# Designing a minibinder for a Duganella PEP-CTERM protein

A leucine on one of the target's loops meets a cluster of nonpolar side chains from the starting design, a minibinder of 77 residues. The target is a PEP-CTERM sorting domain-containing protein from an unclassified Duganella, and its sequence here may represent just one domain. Every structure and binding outcome below is computed, not measured.

Target sequence: MQSWANLYAGTDGHGLDTRNWMAFKPSAGHIEKATISIFNDGIDTDFNPAAVYSLHAATAVDFGSLGVGPSLGSVTAGEANSLKVRYVDIQLNAFGVAYLNAHQGQQVIFGGVVTGSGHTGLFGGSRGVPEALLTVSAVPEPESYAMLLAGLGLVGWLARRKQRVA

Starting binder: GLKFRIVEFDDSIGATEEIIIELARRIVDSFDDYEANEVRIIPLKDKDGNEYELILYFVWDDDEDELVVDIYLVKVN

All replacements are in the binder. Each mutant is built on and compared with the baseline, the best design up to that point.

1. What does I27F/D32Q/K45Y do? It is a far poorer predicted binder, and the baseline stays. In the baseline, binder I27 rests against target Y8, binder D32 hydrogen-bonds to the backbone of target R127 and G128, and binder K45 pairs its backbone with target D17 while touching target F63. The mutant cannot be placed reliably, so extra bulk and lost charges are only possible causes.

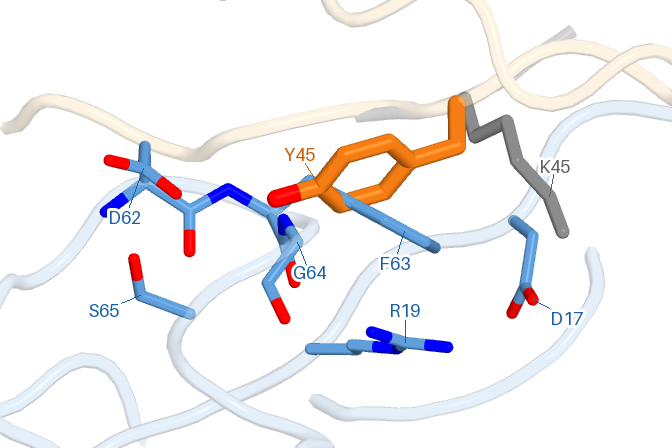
K45Y is laid onto the earlier pose near target D17, R19 and F63, with the old side chain gray, the new one orange and target residues blue. Throughout, dashed lines are the polar contacts of just the one model drawn; the discussion ignores those that don't recur across predictions.

2. How does L23W/N37D/K47L fare? It is predicted to bind much more weakly and is dropped. Binder L23 originally touches target L16, binder K47 forms a backbone hydrogen bond with target G15, and binder N37 has no regular partner. No dependable pose emerges. Tryptophan may be too large beside target L16, but its effect is not isolated.

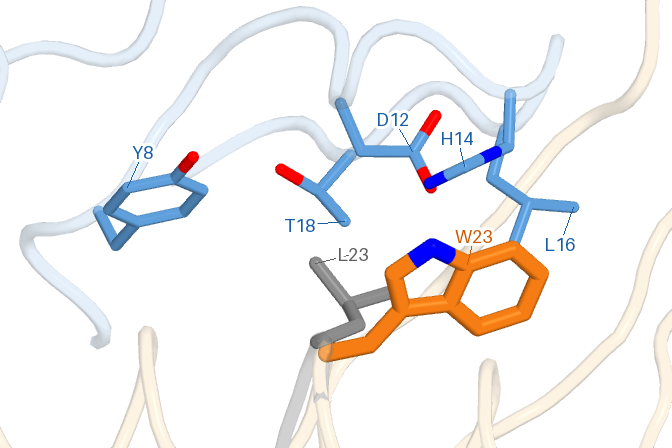
L23W is laid onto the earlier pose near target Y8, H14 and L16.

3. What happens with I13L/I41G/P43L? The set is predicted to be neutral, leaving the baseline in place. Binder L43 gains a backbone hydrogen bond with target R19 and touches target V61 and D62, giving up the proline's contacts with target F63 and L66. Binder G41 grazes target W4 and W21, while binder residues 13, 23 and 44 lose target L16. Gains and losses may cancel.

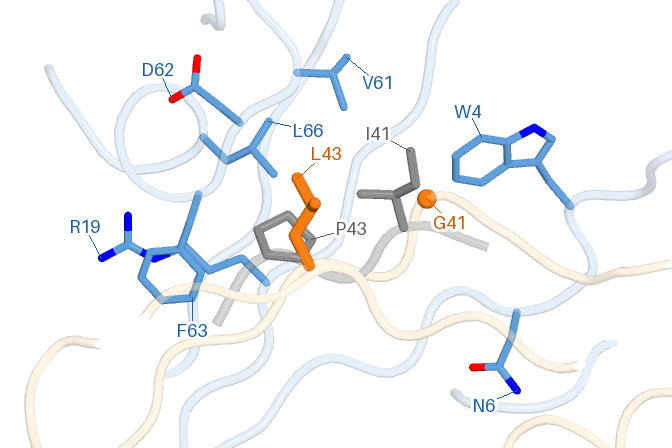
P43L and I41G are shown with target W4, R19, V61, D62 and F63.

4. What is the effect of D33G/K45R? The mutant is a far better predicted binder and becomes the baseline. On the binder's second strand, R45 keeps the lysine's backbone bond to target D17 and its contact with target F63, and adds a salt bridge to that aspartate. Arginine's longer reach plausibly helps, despite the positive target R19 nearby. Binder position 33 has no steady contact either way, but glycine could help by freeing its loop.

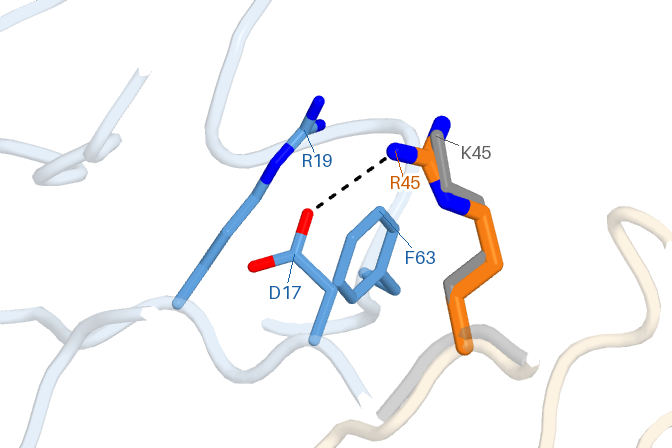
K45R is shown with target D17, R19 and F63.

5. Does I20V/R40N/L44M change the picture? It is predicted to bind more tightly, and all three replacements are kept. Binder M44 reaches target T18 as well as the leucine's partner, target L16, which suggests that a flexible nonpolar chain suits this spot. Binder V20 still only brushes target L16, and binder N40 now grazes target W4 and N6. Elsewhere, binder E38 gains a salt bridge to target R127 and binder P43 a backbone bond to target R19, so the credit cannot be assigned.

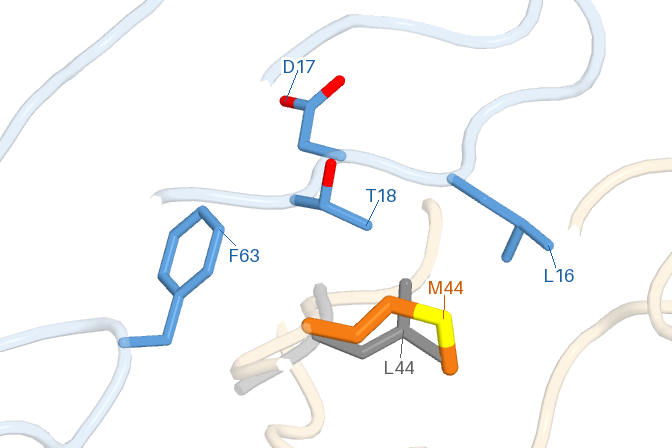
L44M is shown with target L16, D17, T18 and F63.

6. What about S30N? This replacement is predicted to be beneficial and joins the baseline. Like serine, the asparagine in the binder's helix lies against target Y8, and it restores a backbone hydrogen bond to target G125 that the starting design had. Binder F31 now touches that glycine, and binder D32 bonds to the backbone of target R127. Asparagine appears to seat this whole stretch against the target loop.

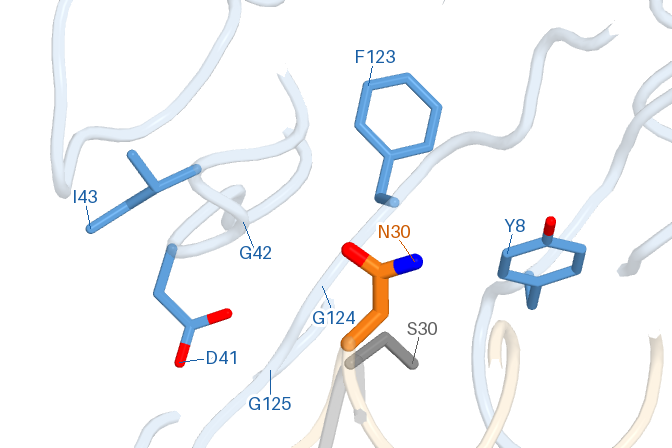
S30N is shown with target Y8, I43 and G125.

7. Where does D32N/G33W/E53I lead? It is predicted to be strongly deleterious and is discarded. Binder N32 still bonds to the target loop, at S126 and R127, but no longer at G125, which binder F31 also loses. Binder W33 leans on target R127 where glycine offered a backbone hydrogen bond. Binder position 53 stays out of contact. Added bulk or lost negative charge may unsettle the fit around the target arginine.

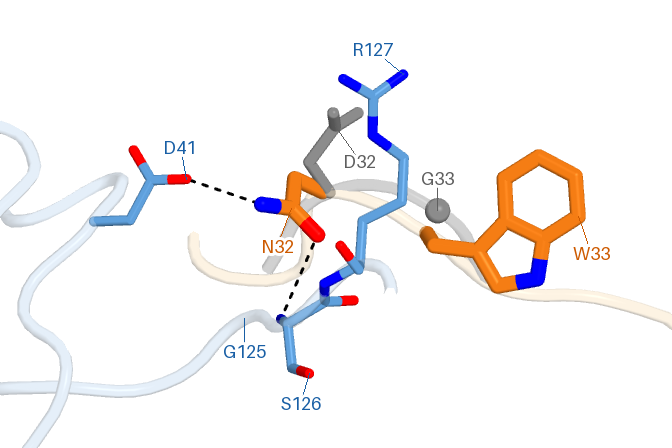
D32N and G33W are shown with target G125, S126 and R127.

8. How does P43Y/K47E/D70Q compare? Predicted binding is much weaker, so the baseline holds. Binder Y43 keeps the bond to target R19 and the contact with target F63, trading target L66 for W21, V61 and D62. Binder E47 retains target G15, and binder position 70 remains off the interface. However, binder N30 and D32 both lose their bonds to target G125. Broader contact at one end may cost the fit at the other.

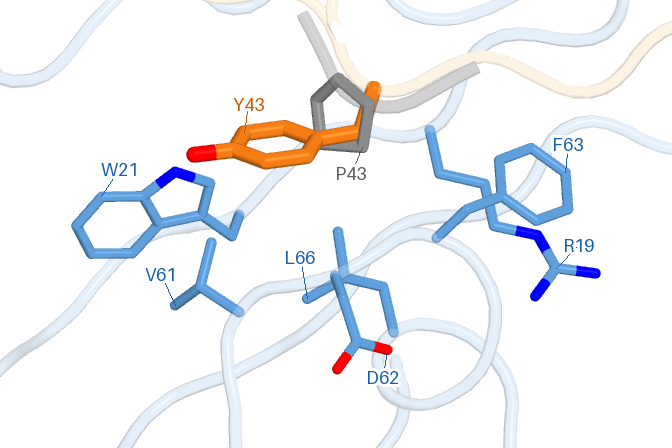
P43Y is shown with target R19, W21, V61, D62 and F63.

9. What follows from Y34I/R45G? The pair is predicted to be very harmful and is not kept. Binder G45 preserves the backbone bond to target D17 but has no side chain for the salt bridge or for target F63. Binder I34 loses the tyrosine's contact with target W4, and binder N30 loses its bond to target G125. This fits a role for arginine at binder position 45, although both replacements may contribute.

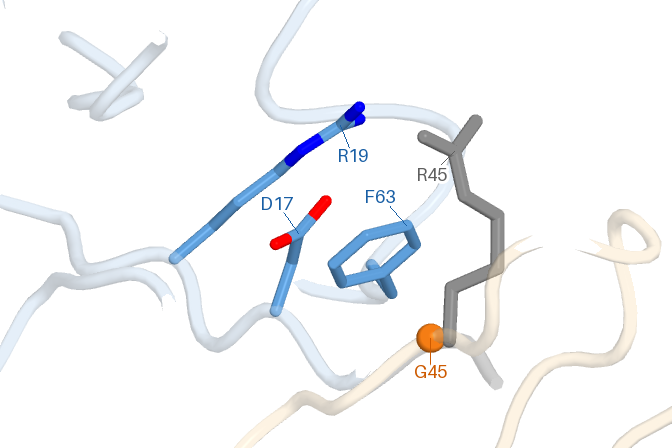
R45G is shown with target D17, R19 and F63.

10. Does Y72I matter? It is predicted to be harmless but no help, and the baseline is unchanged. Neither side chain, on the binder's fourth strand, touches the target consistently, which probably explains the indifference.

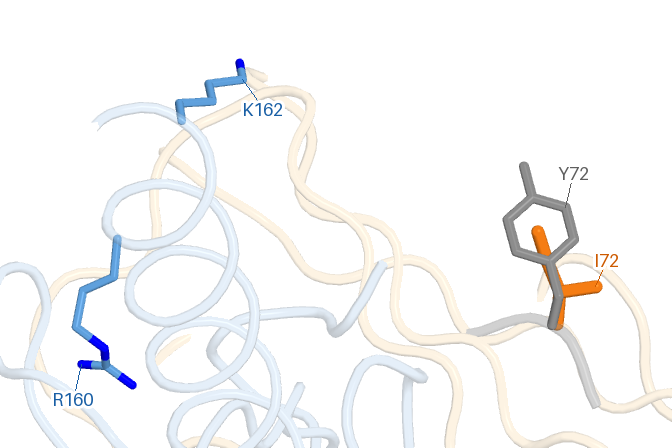
Y72I is shown with target R160 and K162.

11. What comes of E22D/E35I/E38D? The result is a better predicted binder and the new baseline. Binder I35 gives up a salt bridge to target R127 but still lies against it. Binder D38 keeps its own bridge to that arginine while shifting from target W4 to S3, and binder D22 loses a faint contact with target H14. One acid and a nonpolar neighbor may suit the arginine, though the contacts do not clearly explain the gain.

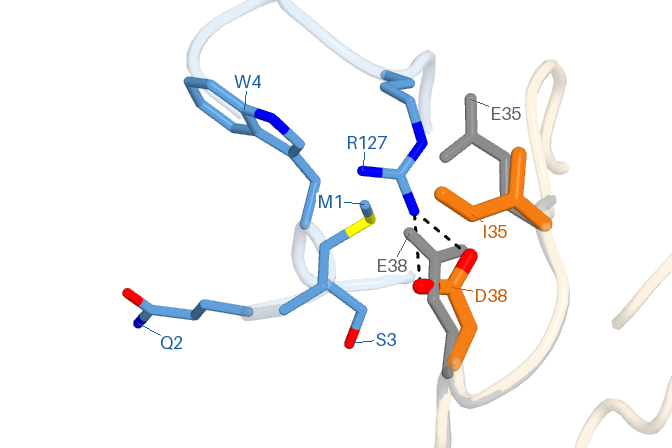
E38D and E35I are shown with target S3, W4 and R127.

12. How does L23V/I27N turn out? It is predicted to bind far more weakly and is set aside. The shorter binder V23 only skims target L16 and nearby residues. Binder N27 still touches target Y8 and bonds to target N6, but the pose moves, and binder N30 loses target Y8 and G125. The helix probably needs its larger nonpolar side chains to stay seated.

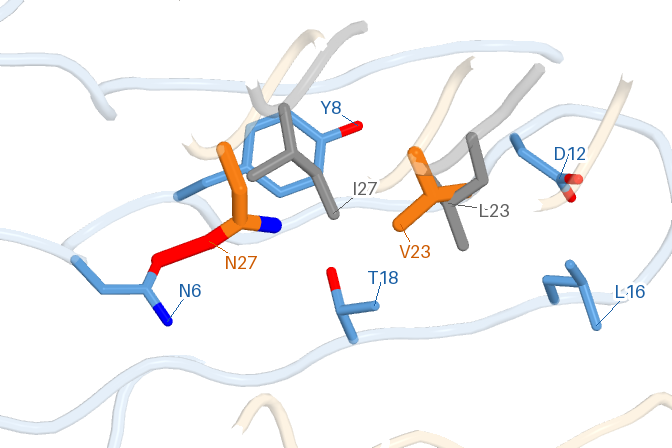
I27N and L23V are shown with target N6, Y8, L16 and T18.

13. What does I27L/Y34Q/E51K bring? It is a much poorer predicted binder, and the baseline stands. Beforehand, binder I27 touches target Y8, binder I27 and Y34 both bond to target N6, and binder E51 meets target F63 and the backbone of target G64. Lysine might be expected to suit the nearby target D62, yet the mutant has no trustworthy pose, leaving the cause unresolved.

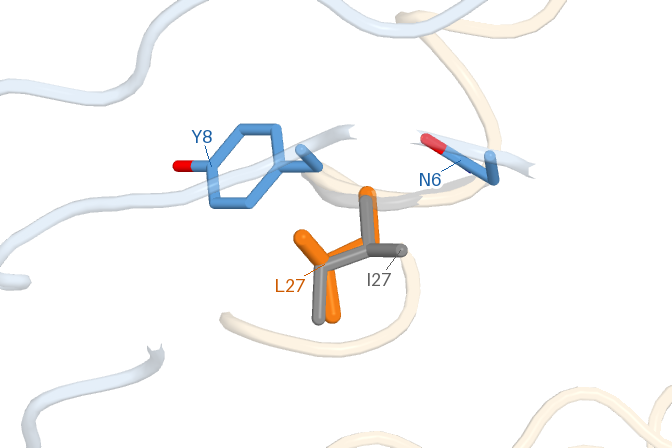
I27L is laid onto the earlier pose near target N6 and Y8.

14. And M44N? It is predicted to be highly deleterious and is rejected. Binder M44 sits against target T18, whereas with asparagine no reliable complex is found. Since leucine also supports a pose here, the position probably needs a sizable nonpolar side chain rather than a short polar one.

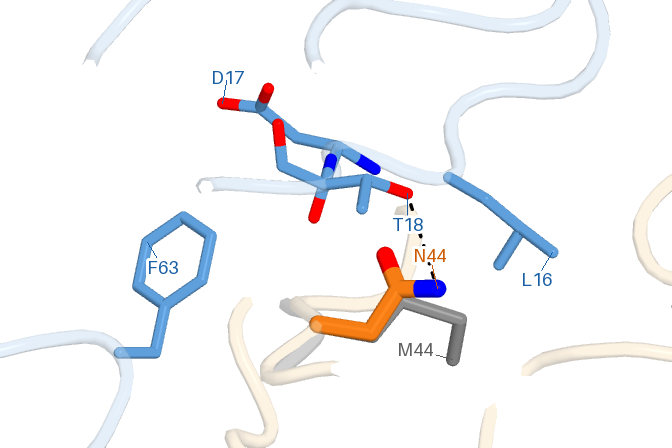
M44N is shown with target L16, D17, T18 and F63.

15. What results from F31G/D32E/D38S? Predicted binding is weaker, and the baseline remains. Binder F31 spans target W4, N6 and G125 to R127, while glycine merely brushes target G125. Binder E32 loses the backbone bond to target R127 and approaches the like-charged target D41. Binder S38 touches target W4 but forfeits the salt bridge to target R127. Any of these could contribute.

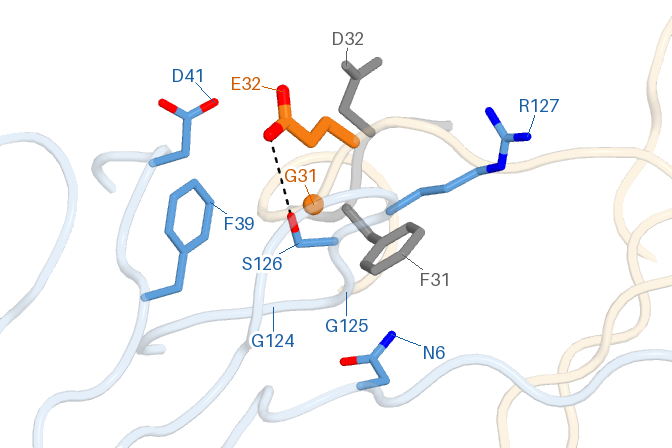
F31G and D32E are shown with target N6, D41, G125, S126 and R127.

The best design is mutant 11, which carries I20V/E22D/S30N/D33G/E35I/E38D/R40N/L44M/K45R. It has a confidently modelled interface and is a far better predicted binder than the start.

Final binder: GLKFRIVEFDDSIGATEEIVIDLARRIVDNFDGYIANDVNIIPMRDKDGNEYELILYFVWDDDEDELVVDIYLVKVN

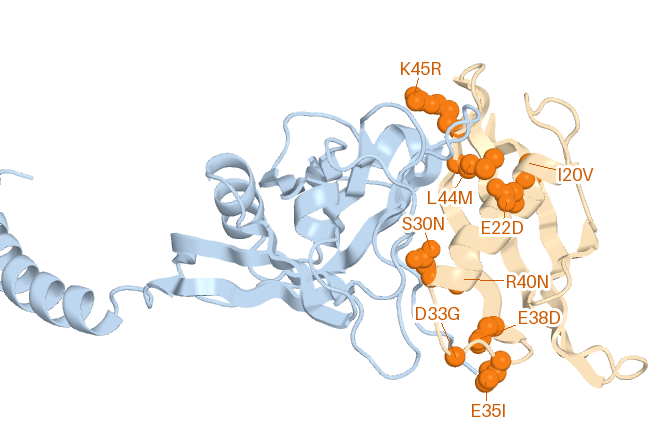
The final complex shows the target in pale blue and the binder in pale orange, with side chains that differ from the start as orange spheres.

The predictions favor a binder strand that pairs with the backbone of target D17 and R19. On it, they favor a nonpolar residue such as methionine at position 44, against target T18, and arginine at 45, reaching target D17 and F63. In the binder's helix, they favor L23 against target L16, I27 against target Y8, and N30 beside target G125. Around target R127, the preferred binder combination is aromatic F31, acidic D32 and D38, small G33 and nonpolar I35.

The predictions disfavor a short polar residue at binder position 44. They also argue against disturbing binder L23, I27 or D32, placing bulk at 33, or using tyrosine or glycine at 45. Those cautions are less certain, because only S30N, M44N and the neutral Y72I are tested alone.